User: The target is the Hpt protein from Catenovulum.

Target sequence: MSDVPVYDPNVLTSLIGDDQQSIQEYKSEFLKQCVPSLREIAAAFNKNDKTAVKEAAHYLKTSAKAVGALRCANRLQAIEDSALAEQRAELKQHITQLQTDIRDLKKEFR

Starting binder sequence: SSSSDEDDASFFDSMVRSLFRDLKSYVDGDDDDESEEEIEELLEEWENSKGESRRKMDRLIRLA

The predicted pose of the binder on its target:
Amino acid sequence: MSDVPVYDPNVLTSLIGDDQQSIQEYKSEFLKQCVPSLREIAAAFNKNDKTAVKEAAHYLKTSAKAVGALRCANRLQAIEDSALAEQRAELKQHITQLQTDIRDLKKEFR
Amino acid sequence: SSSSDEDDASFFDSMVRSLFRDLKSYVDGDDDDESEEEIEELLEEWENSKGESRRKMDRLIRLA
Repeated sequence: MSDVPVYDPNVLTSLIGDDQQSIQEYKSEFLKQCVPSLREIAAAFNKNDKTAVKEAAHYLKTSAKAVGALRCANRLQAIEDSALAEQRAELKQHITQLQTDIRDLKKEFR
Repeated sequence: SSSSDEDDASFFDSMVRSLFRDLKSYVDGDDDDESEEEIEELLEEWENSKGESRRKMDRLIRLA
């Protein structure tokens, strides 16, 4: 069990109110961003380019925080940290786990 | 170096395609039995739209 929640729905309602259509649109837009971002992170990892990994992870992390995807944001921070620390095995494990965290987020999004 | 980079690229490509299949049901509707060819076309569509998707997210990020 993680000590970081997967999703905090109050983040979106605090920012944009209780417009369910807008909330669903931002949920969808975040998930849409996840796929090309994950590809970019993986490509940078394959090139062993730690700065590119960190920058791509940071980019998605800002979106994750804004939609309340707290576990994803925490995972992306770990990706940034592992990249900068040049801990390649740990970094690969975090990138692999990120896709699971995104699937769990989708389940919470409903 | 070893062949690990080539193995990693194949591993991550499979992972991204698998994740895309899962997320597509939420974004575009119900699950379907899309071929690998159809998946590649849809993935490219999402890649080509990432700028628009990010601009929408930027509105939200500025509020945070």

Advisor: All the structures and binding effects I describe are computed predictions, not measurements.

User: Does mutating the binder with M15E, K50R and L63E weaken binding?

Advisor: Yes, it is predicted to, so the starting sequence remains the working design. E15 loses methionine's contact with target L38, and E63 only grazes target L15, where leucine packed. Placing charges beside these nonpolar residues probably costs more than R50 gains from a salt bridge to target E40.

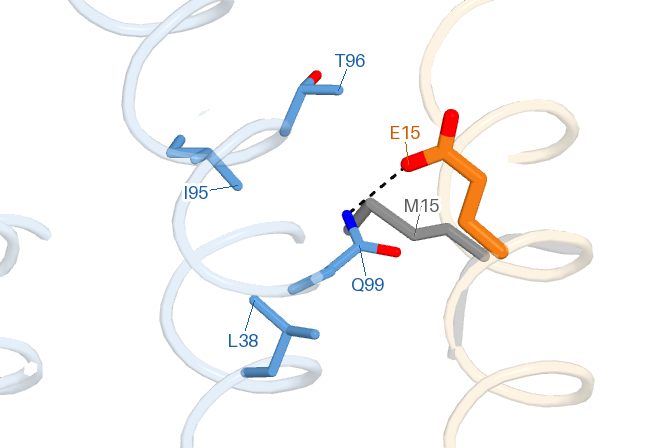
M15E beside target L38, I95, T96 and Q99, with the old side chain gray, the new one orange and target residues blue. The close-ups each come from a single predicted structure, whose polar contacts are dashed; the description keeps to bonds found in a majority of the models.

User: Is the K56E and L60A variant a poorer binder than the working design?

Advisor: Yes, it is modelled as poorer. Binder L60 nestles among target L12, L15, Y26, A66 and V67, whereas alanine reaches only Y26, likely leaving that hydrophobic pocket underfilled. E56 also replaces a salt bridge to target E29 with a potentially repulsive charge.

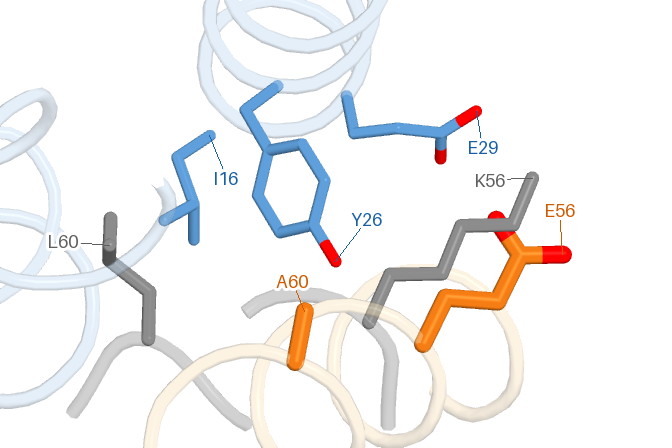
L60A and K56E near target I16, Y26 and E29, with the old binder laid onto the new pose.

User: How does a design with L19Y, V27Y and L63I fare?

Advisor: It fares far worse in the prediction, with no reliable placement on the target. Binder L19 fits against target Q99, I102 and R103, where tyrosine may be too bulky, but the new contacts are unknown.

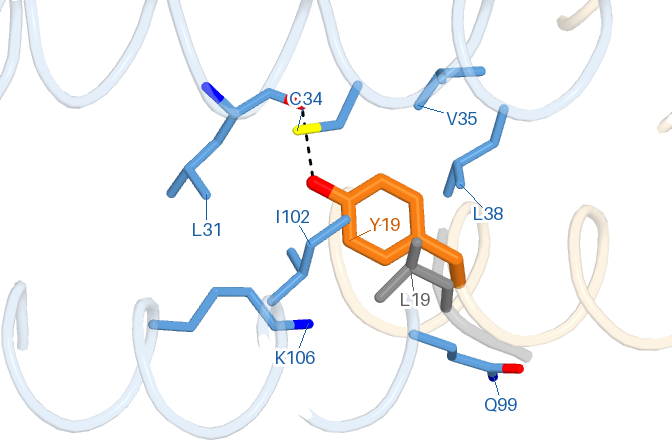
L19Y among target L31, V35, L38 and I102.

User: Do S2P, D13N and L43I loosen the binder's hold?

Advisor: No, the predicted hold becomes firmer, and this becomes the working design. I43 rests against target V35, which leucine only brushed, and binder L19 now reaches V35 too. Binder positions 2 and 13 make no lasting target contact before or after. Closer packing is a plausible explanation, though no mutation is tested alone.

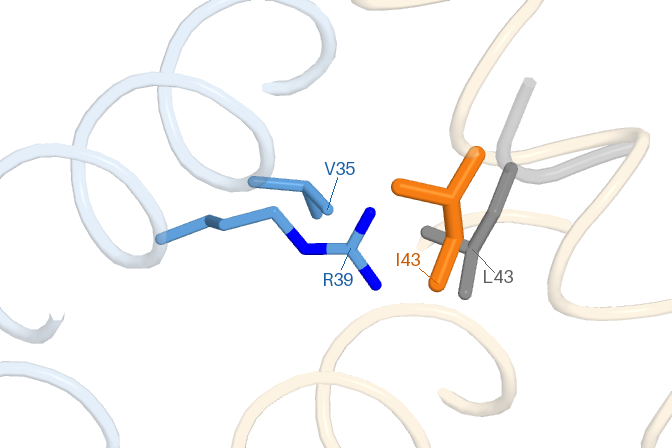
L43I beside target V35 and R39.

User: Assess whether F11L, L19M and V27I damage binding.

Advisor: They do; predicted binding suffers. L11 largely loses phenylalanine's contact with target T96. M19 trades target R103 for C34 and L38, while binder D22 loses its salt bridge to target K106. I27 meets target K32 as valine did, so the other two mutations seem likelier causes.

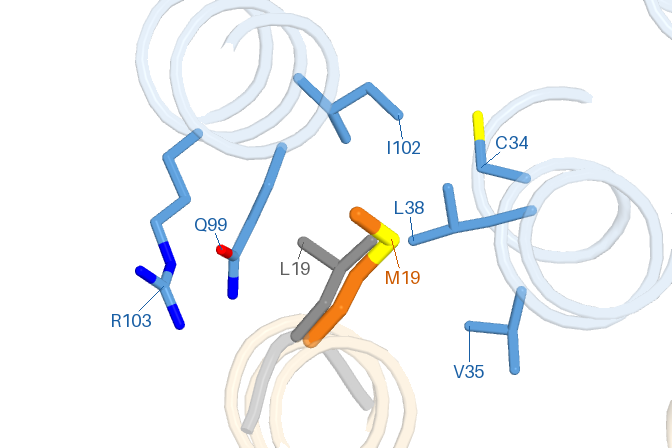
L19M among target C34, V35, L38, I102 and R103.

User: Are L19Y and D22Q likely to make the binder stickier?

Advisor: No, it is expected to be far less sticky, and its pose is uncertain. Glutamine lacks the charge that pairs binder D22 with target R103 and K106. Tyrosine may also crowd the space leucine occupies by target V35 and I102.

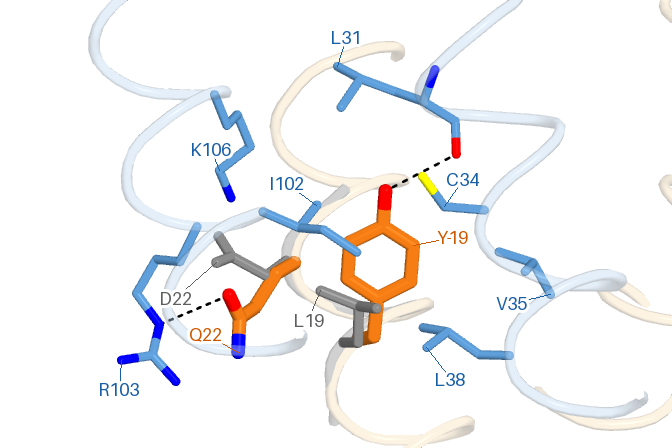
L19Y and D22Q near target V35, I102, R103 and K106.

User: Do L19K and Y26F weaken binding?

Advisor: Yes, predicted binding falls sharply, and no dependable pose emerges. Lysine would bring a charge into binder L19's largely nonpolar surroundings, which is probably costly. F26 lacks the hydroxyl available for tyrosine's hydrogen bond to target Q24, but this design cannot separate the two effects.

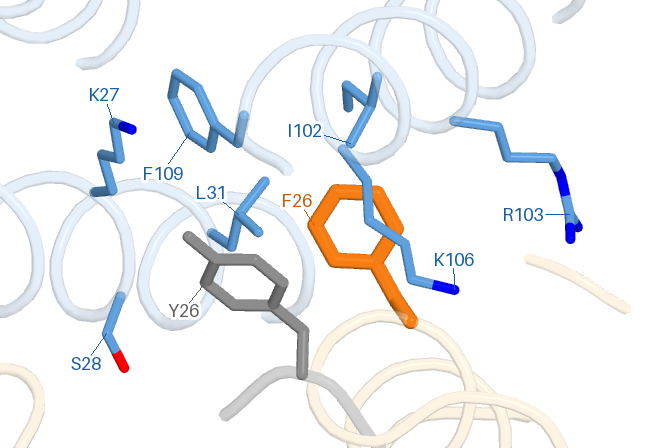
Y26F near target S28, L31, K106 and F109, with the variant laid onto the earlier design's pose.

User: Is the K50R and R54F variant a poorer binder?

Advisor: No, it is predicted to be about equivalent, and the working design stays. R50 keeps lysine's contacts with target E40 and Y59 and adds P36. F54 lies against target Y59 as arginine did, suggesting that this contact needs no positive charge.

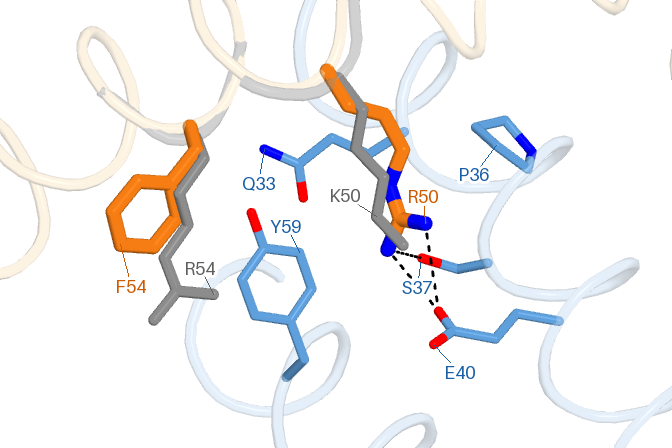
K50R and R54F beside target P36, E40 and Y59.

User: How does the F11M and V16D design compare?

Advisor: It fares far worse in the model. M11 loses the contact with target T96, and D16 keeps target R39 but loses L38. Binder D22's salt bridge to target K106 also disappears. Partly burying an aspartate where valine met a leucine is a likely penalty.

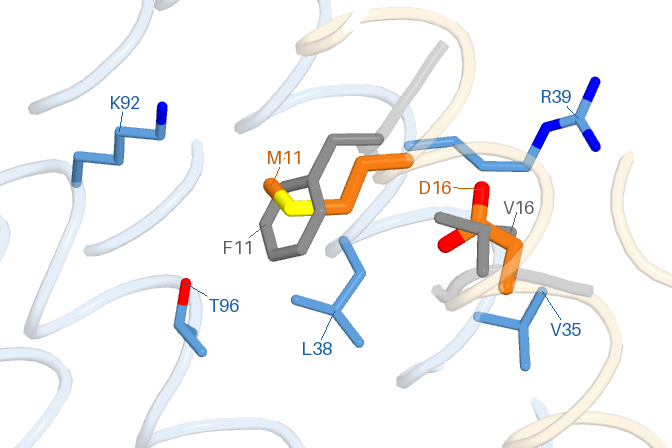
V16D and F11M near target L38, R39, K92 and T96.

User: Do E47D and L63F reduce how well the binder holds on?

Advisor: Yes, the computed hold is reduced. The shorter D47 still touches target P36 but loses the salt bridge to target R39, which binder E44 picks up. F63 only skims target L15, so its ring may fit there less well than leucine.

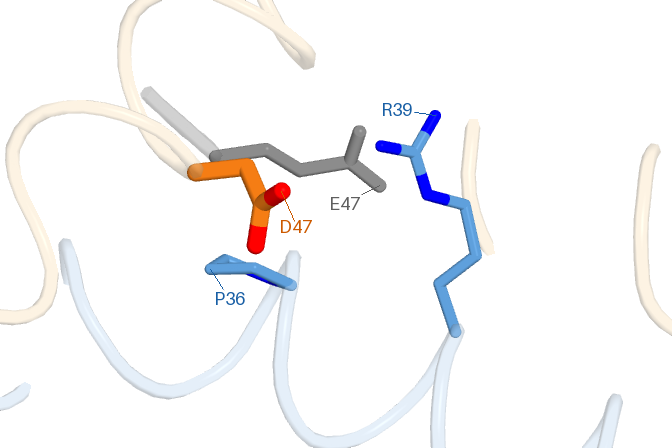
E47D beside target P36 and R39.

User: Assess whether A9G and V27P harm binding.

Advisor: They do; modelled binding suffers. G9, like alanine, hardly reaches target N46, while P27 gives up valine's packing against target K32. Glycine and proline both tend to destabilize helices, so the binder's first helix may also be less secure.

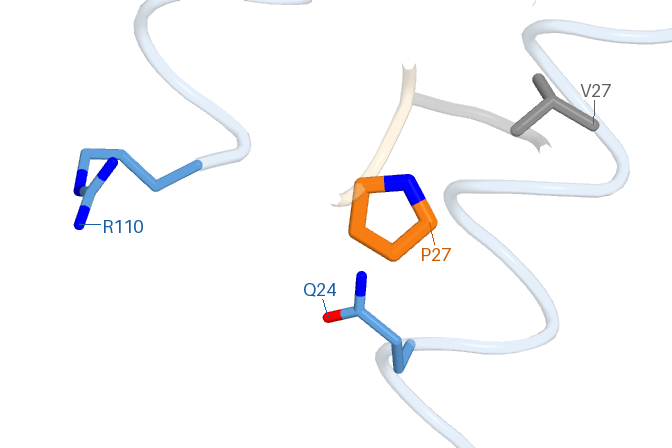
V27P near target Q24 and R110, with the old binder laid onto the new pose.

User: Are D8E and S49P likely to make it stickier?

Advisor: No, it is predicted to be less sticky. E8 keeps the salt bridge to target K92 and adds one to R88. However, P49 loses serine's faint contact with target K32, and neighboring binder K50 lets go of target E40 and Y59. Proline may be distorting the second helix.

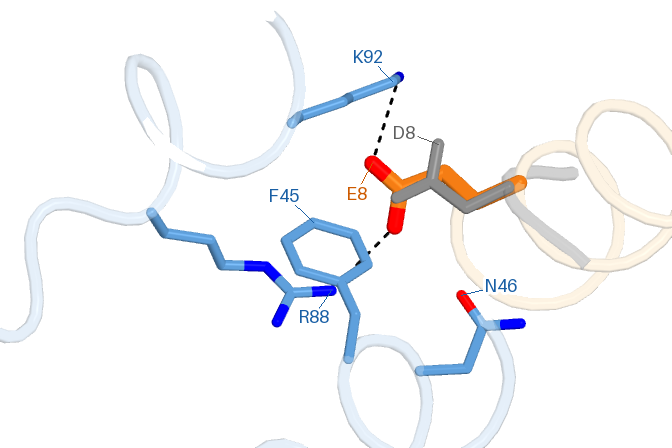
D8E beside target R88 and K92.

User: Do L23W and S49E weaken binding?

Advisor: Yes, according to the prediction. Binder L23 sits against target L31, I102 and K106; tryptophan keeps only L31 and picks up K32. The large ring probably cannot use leucine's niche, and E49's new salt bridge to target K32 does not rescue the design.

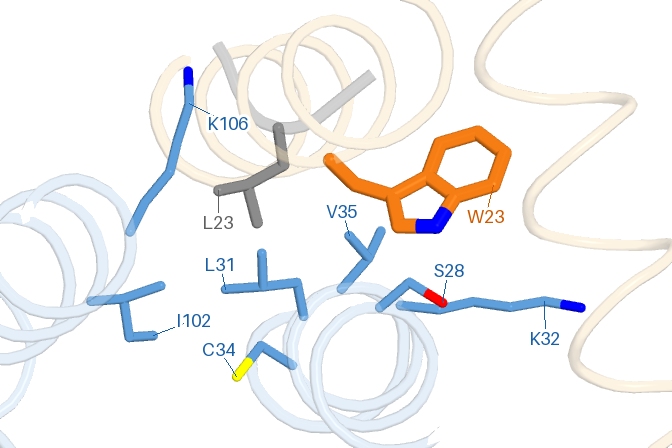
L23W among target L31, K32, I102 and K106.

User: Is the S53T and K56I variant a poorer binder?

Advisor: No, it is predicted to be a better binder, and it becomes the working design. T53 keeps serine's hydrogen bond to target E29 and packs against target Q33 in place of a backbone hydrogen bond. I56 retains lysine's packing against target Y26 and E29 without the salt bridge. Compact, branched side chains may suit this patch, though either mutation could supply the gain.

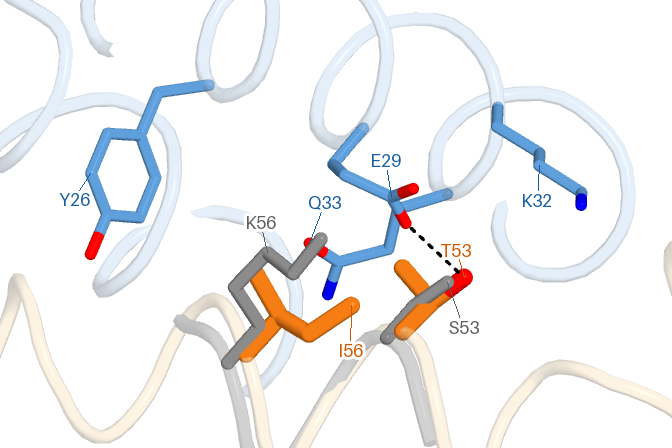
S53T and K56I beside target Y26, E29 and Q33.

User: How does a design with V16I, S25D and Y26F fare?

Advisor: It fares about equally in the prediction and is not carried forward. I16 retains valine's contacts with target L38 and R39, and D25 gains a salt bridge to target K106. F26 loses the hydrogen bond to target Q24 but stays against L31, K106 and F109. The ring thus seems more important than the hydroxyl, which points to L19K in the earlier pairing.

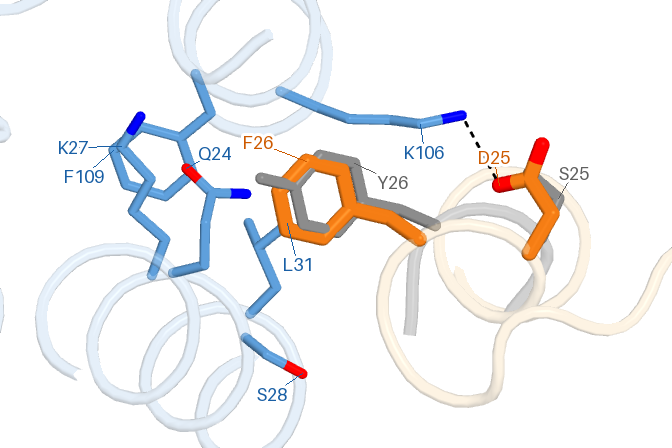
Y26F and S25D near target Q24, L31, K106 and F109.

User: Do M15L, V27H and R54V loosen the hold?

Advisor: Yes, the predicted hold is greatly reduced. Binder L15 adds target T96 to methionine's contacts, H27 gains hydrogen bonds to target S28, and V54 still meets target Y59. Elsewhere, binder L19, E44 and L63 lose target R103, R39 and L15, respectively. These mixed changes do not explain so large a drop.

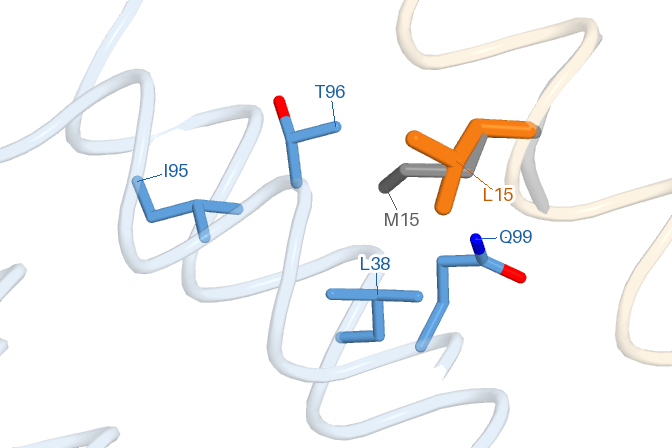
M15L beside target L38, T96 and Q99.

User: Assess whether L19W, L60H and A64V damage binding.

Advisor: They do; predicted binding suffers badly, with no trustworthy pose to inspect. Tryptophan may overfill binder L19's site by target I102, while histidine would bring polarity into binder L60's hydrophobic pocket. Whether V64 keeps alanine's contact with target L15 is unknown.

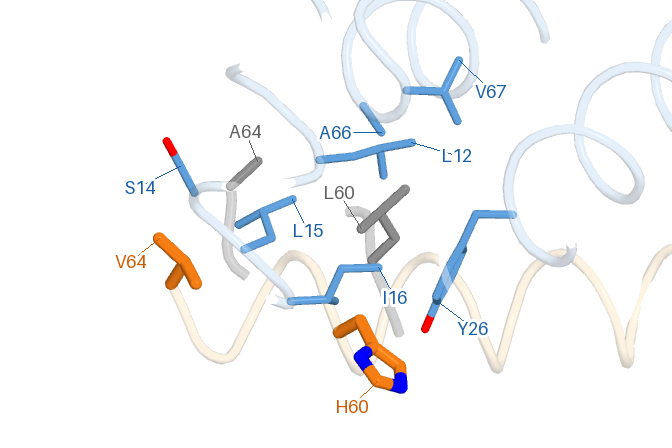
L60H and A64V near target L12, L15, Y26, A66 and V67.

User: Are D5L, E47D and L60P likely to make the binder stickier?

Advisor: No, it is expected to be far less sticky. L5 remains at the fringe near target R88, and D47 settles against target P36. P60, however, loses all of leucine's pocket contacts, and binder I61 and A64 lose target T62 and L15. Proline probably both empties the pocket and disrupts the helix end.

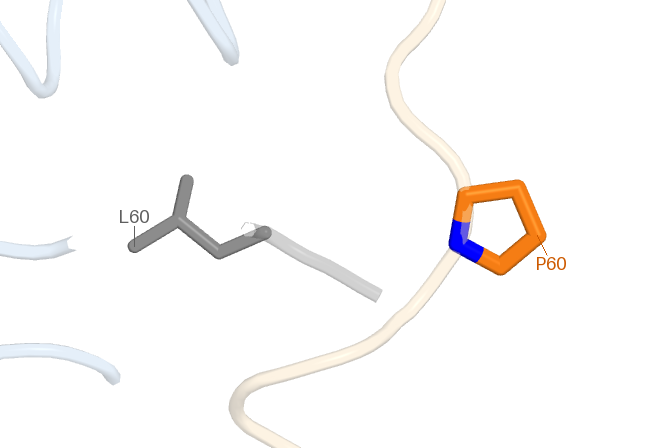
L60P with the old binder laid onto the new pose and no target residue close enough to draw.

User: Which design is best overall?

Advisor: The one carrying S2P, D13N, L43I, S53T and K56I, which is predicted to bind far better than the start and has a confidently modelled interface.

Final sequence: SPSSDEDDASFFNSMVRSLFRDLKSYVDGDDDDESEEEIEELIEEWENSKGETRRIMDRLIRLA

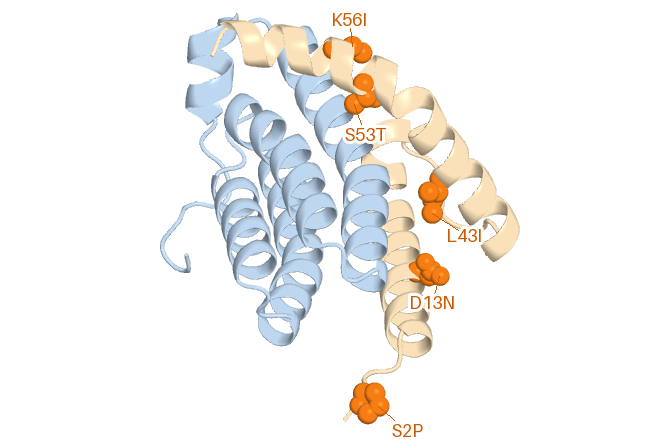
The final complex, with the target pale blue, the binder pale orange and side chains that differ from the start as orange spheres.

User: What does this target want from a binder?

Advisor: The predictions favor two helices with well-fitted hydrophobic faces, although the combined mutations make individual preferences inferences. On the binder's first helix, F11, F12, M15, V16, L19, F20 and L23 cover the target surface around L31, V35, L38, F45, T96 and I102. Leucine looks best at 19 and 23, with a branched nonpolar residue at 16 and an aromatic ring at 26. Acidic binder residues line the edges: D8 pairs with target R88 and K92, and D22 with target R103 and K106.

On the second helix, the predictions favor leucine at 60 for the target's L12, L15, Y26, A66 and V67 pocket, with binder L63 alongside. Branched I43, T53 and I56 accompany the gains, binder W46 and M57 add packing, and glutamates pair with target R39.

The predictions argue against charges on the hydrophobic face, bulky rings at binder positions 19 and 23, small or polar residues at 60, and proline within either helix. An extra salt bridge is not expected to make up for lost core packing.